Substitutions in a minibinder against a bacterial four-helix bundle protein

The target, a bacterial four-helix bundle protein or possibly one domain of it: MSYIYEKLDVWQKAIQFAGDVIESVSRMSSKDHHQEVLQKTEGSAANIAGAIAMGKSYSSKHDFARHLYQSRGSLYKTMTLLELLKRKHLITEEIFADFDSRGNQLTAMLTALIKSIYAPKSDNGKQPS

The starting 64-residue minibinder: MAIEPKTPEERERLERALEAAVSAVQQHKSPRVRAVLAQAIAQAFGLDPEAFLEDLREKLKELQ

In silico complex, binder last:
Amino acid sequence: MSYIYEKLDVWQKAIQFAGDVIESVSRMSSKDHHQEVLQKTEGSAANIAGAIAMGKSYSSKHDFARHLYQSRGSLYKTMTLLELLKRKHLITEEIFADFDSRGNQLTAMLTALIKSIYAPKSDNGKQPS
Amino acid sequence: MAIEPKTPEERERLERALEAAVSAVQQHKSPRVRAVLAQAIAQAFGLDPEAFLEDLREKLKELQ
Repeated sequence: MSYIYEKLDVWQKAIQFAGDVIESVSRMSSKDHHQEVLQKTEGSAANIAGAIAMGKSYSSKHDFARHLYQSRGSLYKTMTLLELLKRKHLITEEIFADFDSRGNQLTAMLTALIKSIYAPKSDNGKQPS
Repeated sequence: MAIEPKTPEERERLERALEAAVSAVQQHKSPRVRAVLAQAIAQAFGLDPEAFLEDLREKLKELQ
């Protein structure tokens, strides 16, 4: 998969994941006195997308990678907060399992994209001099 | 504070990235989702979130 498709795919997955988490959590915040943890979950999820969006403003792959690291950090925080919400019975195990699966996929995509930016040139039959 | 581009090319790229992010936010149907995403984008770009959200709501009618 080319870097162009990888960048587009991770962006689409991140904004979709973030939006779905925010929508799910926001339905609870109007009826629950755990407002602070719910708002932290919303903000952390949104930061996944915000970091990628900012990173896209750079032409440098290494500058982009720095923002991908920030996005992945926000994703780890979001998954931790989602597990806390599950343990408090604020989201169901089915909802958590769905977000956990999608979050792990997005983590793998971010990690692979970061690695592709820092990987040495491939020598698939061609030797560097 | 805000990210400060060092060249005209960096400034244009920053503006295009911000416009693309705004467009993506506007595609979400939920006003709550749009507001939370817009706040995070403003913070990532070093903009004041409250001022950005006010500007975004007004400029949405003028942007294509």

The site is a helical surface where the target's small G19, A46, G50 and A53 lie among the larger, hydrophobic W11, I15, I22 and M54. The binder's second helix runs across it with V33, V36, L37, A40, A44 and F45, while its R32 forms a salt bridge with target E42. The first helix contributes R13, A17 and A24. All structures and binding outcomes here are computed predictions, not measurements. Each candidate is made from, and compared with, the best design so far, the parent sequence.

The first candidate, R16K, is predicted to perform better against the target than the parent sequence. Neither arginine nor lysine at this first-helix position holds a steady target contact, and the charge is unchanged, so the contacts leave the gain unexplained. K16 is carried forward.

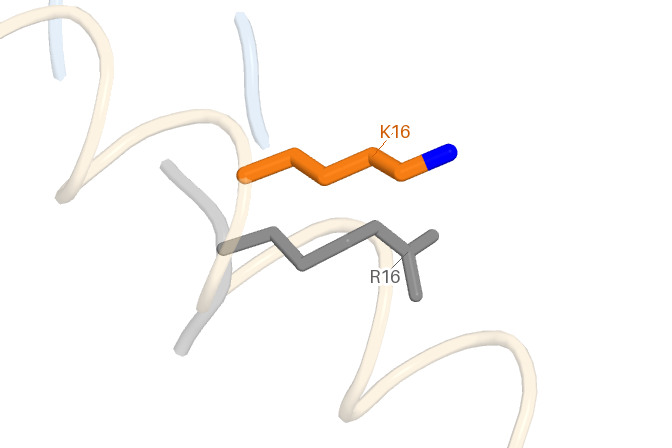
R16K, with no target residue near enough to draw; close-ups show the old side chain in gray, the new in orange and target residues in blue. Throughout, dashed lines are the polar contacts of just the one model drawn; the discussion ignores those that don't recur across predictions.

By the model's reckoning, the A40E variant is a far weaker binder. The alanine rests against target A46, whereas with glutamate the binder cannot be placed reliably. Burying a charge against a methyl group is probably costly.

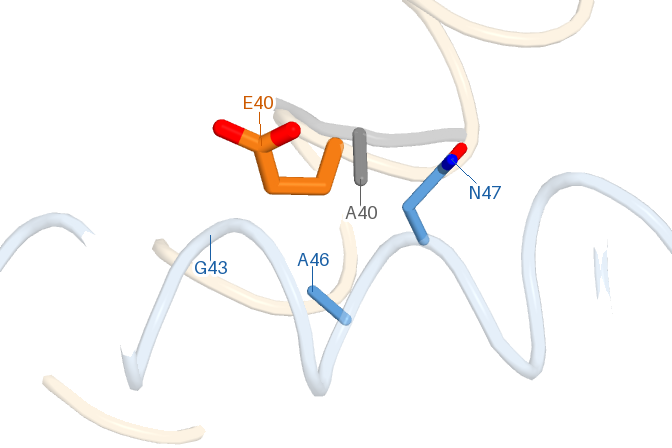
A40E with target G43, A46 and N47.

Applied to the parent sequence, Q39K favors predicted binding and is kept. This second-helix position makes no lasting target contact before or after, so any benefit from the added positive charge would be indirect.

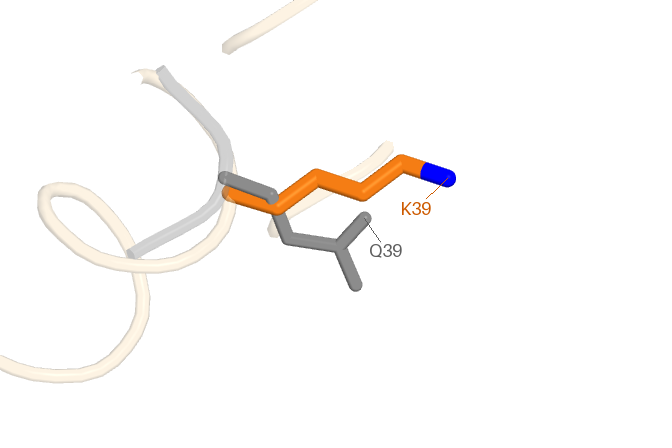
Q39K, with no target residue near enough to draw.

For the A44I variant, the computed strength of binding shrinks sharply. The alanine sits over target G50, and with isoleucine no dependable complex emerges. Alanine facing glycine lets helices approach closely, likely leaving no room for a branched side chain.

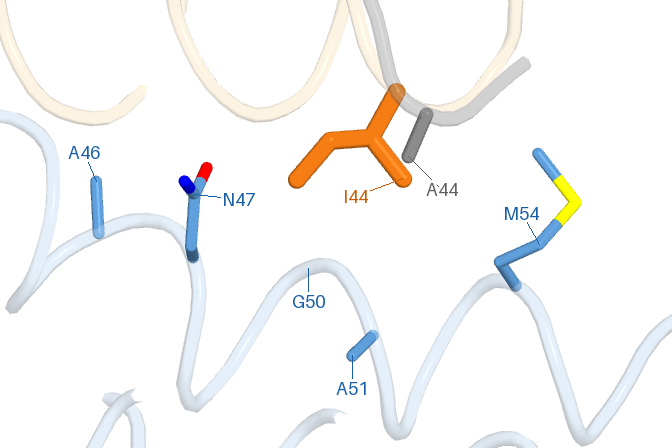
A44I with target A46, N47, G50, A51 and M54.

V33I is highly unfavorable for predicted binding. The valine nestles among target G19, I22 and E23, while the isoleucine variant has no trustworthy placement. Only a methylene is added, which suggests that valine already fills the space.

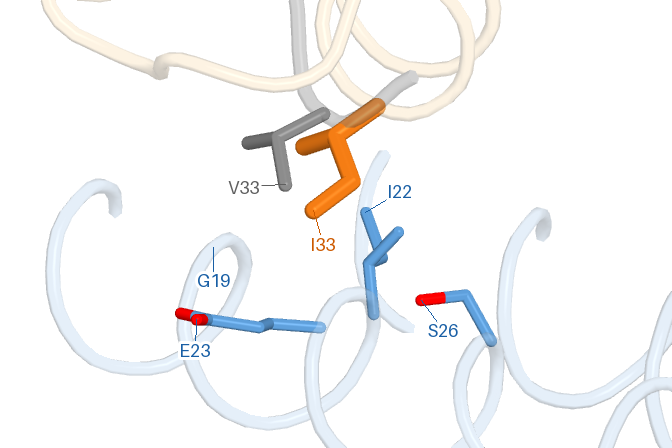
V33I with target G19, I22, E23 and S26.

The A17Y form is expected to perform far worse than the parent sequence. The first-helix alanine lies against target K56 and S57; with tyrosine, the model finds no convincing arrangement. The ring may be too large for the gap.

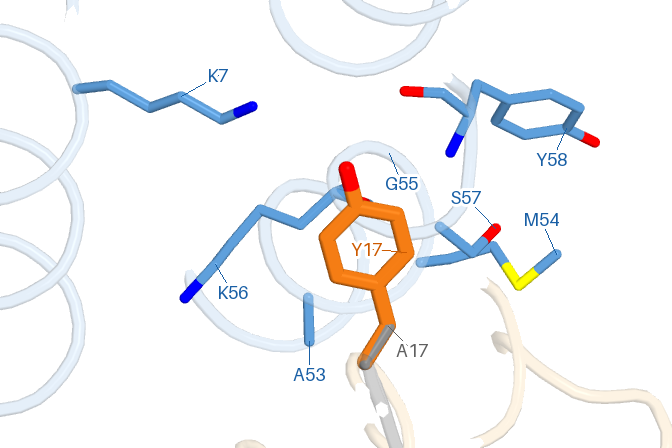
A17Y laid onto the earlier design's pose, with target K7, A53, M54, G55, K56, S57 and Y58.

The model makes the L47E variant a much weaker binder, with no reliable position on the target. The leucine is in a loop and has no steady target contact to lose. Perhaps it supports the binder's own fold in a way that glutamate cannot.

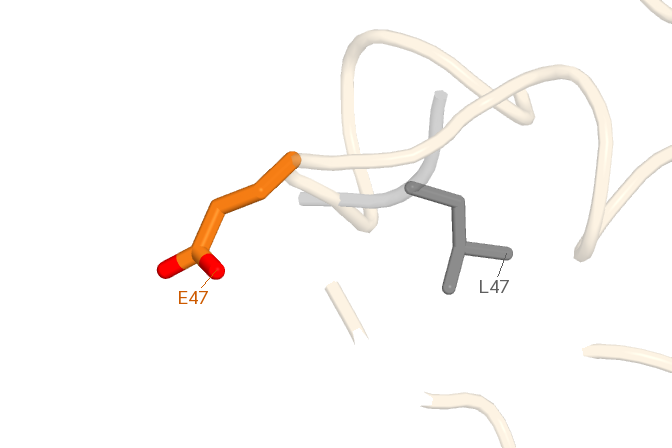
L47E, with no target residue near enough to draw.

H28F favors binding in the prediction. The histidine, in the loop between the binder's helices, only grazes target I15 and G19, whereas phenylalanine settles against both and against Q16. A nonpolar ring plausibly suits the flat patch that a glycine leaves on a helix. F28 joins the parent sequence.

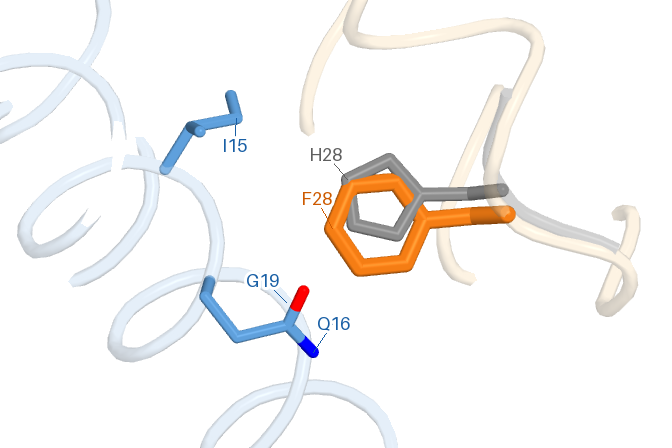
H28F with target I15, Q16 and G19.

For the F28R candidate, the modelled strength of binding persists at about the same level. Arginine gives up target I15 and Q16 but stays against G19, hydrogen-bonds to its backbone and forms salt bridges with D20 and E23. Binder A24 also loses target W11. The polar gains seem to offset the lost packing, and F28 stays.

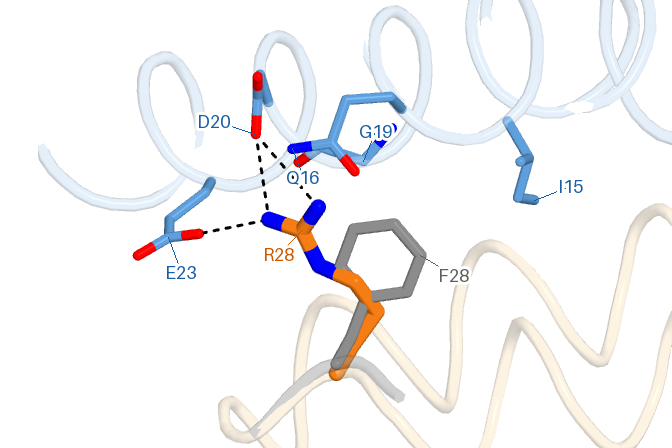
F28R with target I15, Q16, G19, D20 and E23.

L14I+F45I is unfavorable for predicted binding. In the first helix, L14 touches target M54 and S57, but isoleucine holds neither. In the second, F45 covers target A53 and M54, while isoleucine keeps only M54, leaving A53 to binder I41. Both substitutions thin the packing around M54, and their effects cannot be separated.

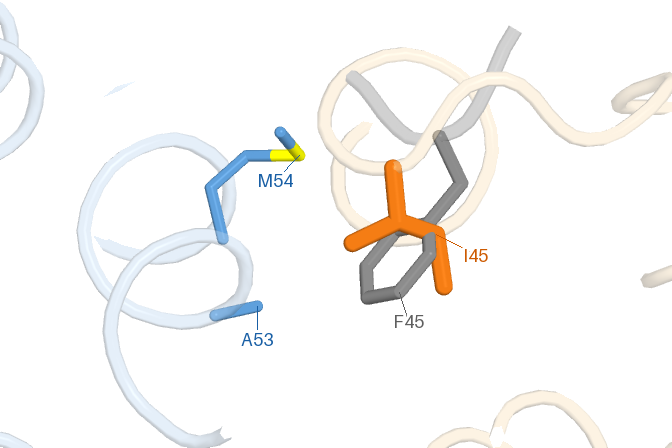
F45I with target A53 and M54.

In the model, the L14M form performs on a par with the parent sequence. Methionine keeps target S57 and lets go of M54, which binder I3 picks up in place of target Y58. A flexible hydrophobic chain appears to be an adequate stand-in, but L14 is retained.

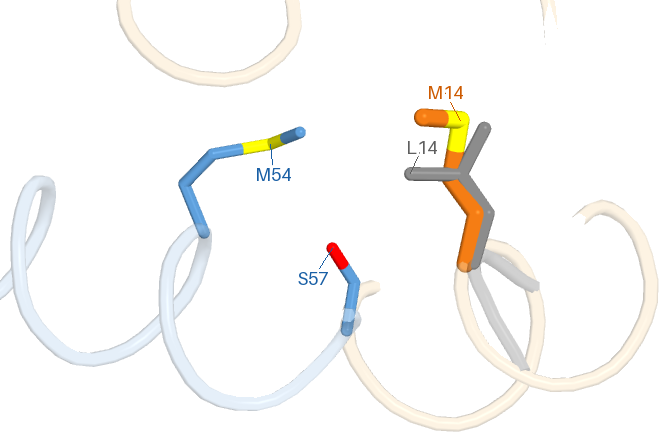
L14M with target M54 and S57.

The A24S variant is computed to be about as good a binder as the parent sequence. Serine preserves the alanine's contacts with target W11 and I15 and adds a hydrogen bond to W11. That bond may only repay the cost of taking a hydroxyl out of water. A24 remains.

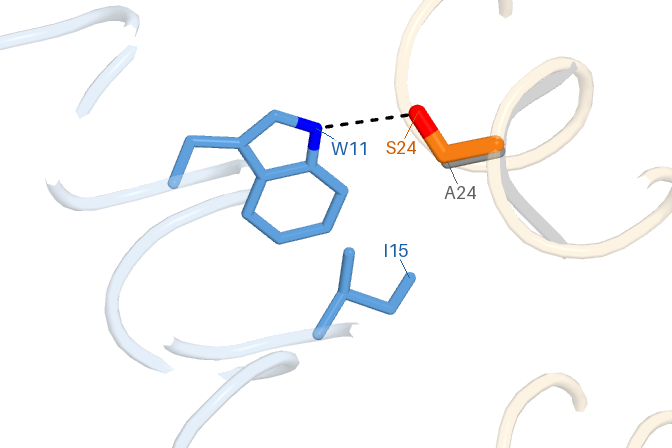
A24S with target W11 and I15.

A17H strongly disfavors predicted binding. Histidine still meets target K56 but loses the alanine's contact with S57, and nearby binder L14 comes away from target M54. As with tyrosine, a ring here seems to interfere with close approach.

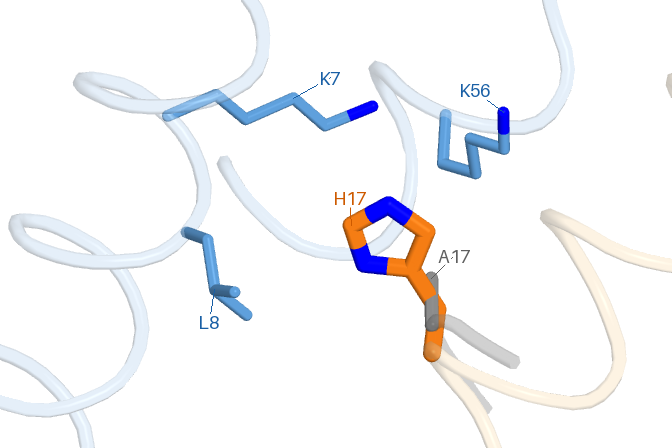
A17H, with the old binder laid onto the new pose and target K7, L8 and K56 drawn.

With A40F, the expected strength of binding shrinks. Phenylalanine keeps the alanine's contact with target A46 and reaches G43 and N47 as well. Touching more of the target need not help, presumably because the ring must be accommodated between closely spaced helices.

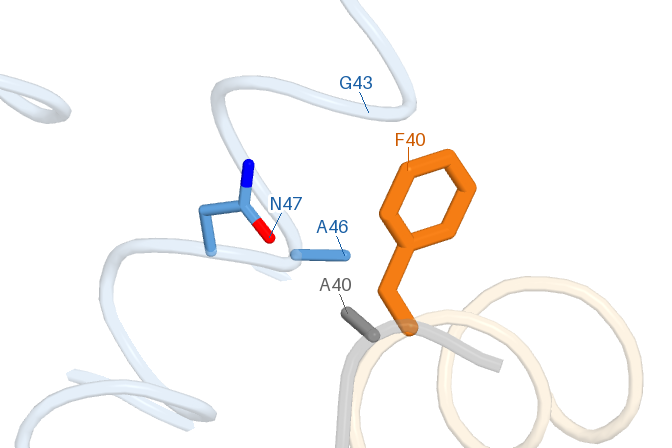
A40F with target G43, A46 and N47.

Q26R+L47Y is favorable for predicted binding, and both substitutions are carried forward. Neither position, in the first helix and a loop respectively, steadily touches the target before or after. Elsewhere, binder K16 now lies against target S57 and hydrogen-bonds to its backbone, and binder A20 meets target W11, while binder I3 and R13 lose their contacts around target S57 to S59. The first helix may be seated differently, but neither substitution can be credited alone.

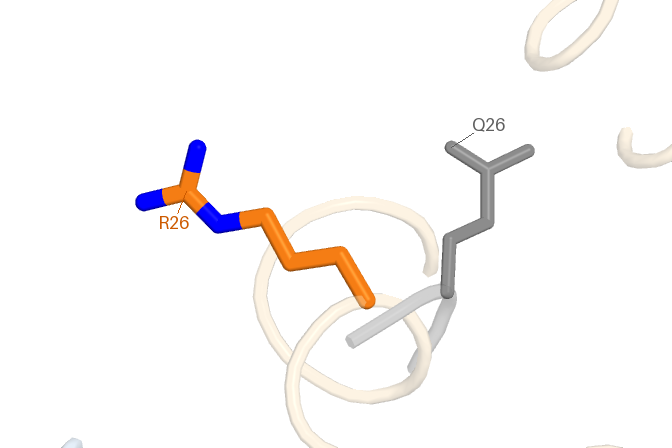
Q26R, with no target residue near enough to draw.

Against the target, the A40L form is predicted to perform far worse than the parent sequence. Leucine still touches target A46, as alanine does, but binder V36 loses target E42 and binder I41 loses target A53. Like glutamate and phenylalanine, it seems to need more room than the position offers, although size alone does not explain how much each costs.

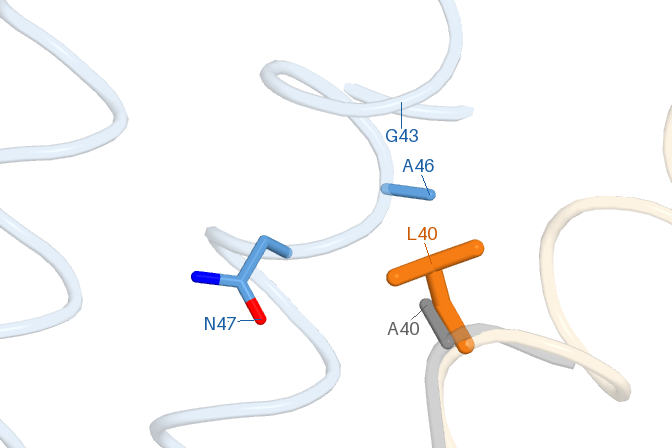
A40L with target G43, A46 and N47.

By the model's estimate, the F28L variant is a far weaker binder. Leucine holds none of the ring's contacts with target I15, Q16 and G19. The binder shifts, parting its K16 from target S57 and its A20 from target W11. Hydrophobicity alone appears insufficient: leucine lacks both phenylalanine's broad face and arginine's reach to the acidic residues.

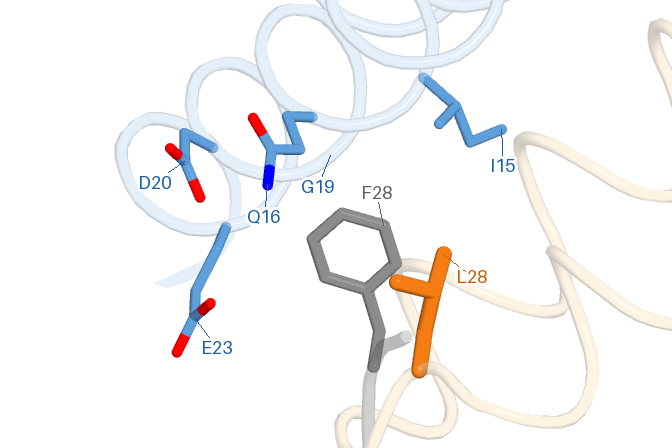
F28L with target I15, Q16, G19, D20 and E23.

The best design overall carries R16K+Q26R+H28F+Q39K+L47Y. It is predicted to bind far better than the starting design, with a confidently modelled interface.

Its sequence: MAIEPKTPEERERLEKALEAAVSAVRQFKSPRVRAVLAKAIAQAFGYDPEAFLEDLREKLKELQ

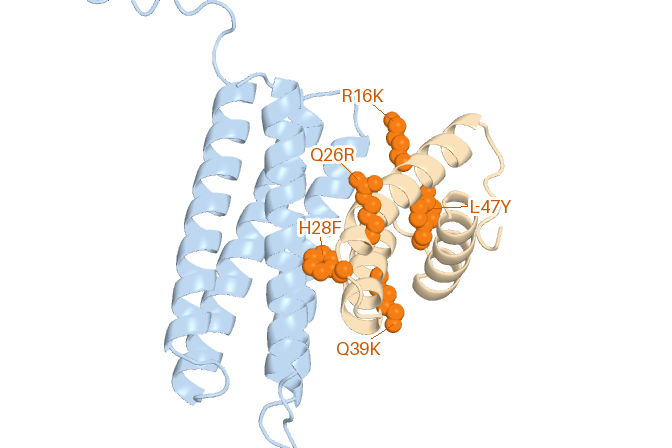
The final complex, with the target in pale blue, the binder in pale orange and the side chains that differ from the start as orange spheres.

For this target, the predictions favor a closely fitted, mostly nonpolar second helix. Binder V33, V36 and L37 gather around target I22, A40 faces target A46, and A44 faces target G50. Binder I41 and F45 cover target A53, with F45 extending to M54 and S57, and R32 supplies the salt bridge to target E42. At binder position 28, the model prefers phenylalanine over target I15, Q16 and G19, or about equally an arginine reaching target D20 and E23.

On the first helix, the favored design sets small side chains, A20, S23 and A24, against target W11. Hydrogen bonds run from binder S23 to that tryptophan, from Q27 to target Q12 and Q16, and from K16 to the backbone of target S57. Serine is tolerated at binder position 24 and methionine at 14.

The predictions argue against enlarging binder A17, V33, A40 or A44, against leucine at 28 or glutamate at 47, and against pairing isoleucines at 14 and 45. Where the fit is already close, they favor leaving small residues small, and they also reward some substitutions at positions with no direct target contact.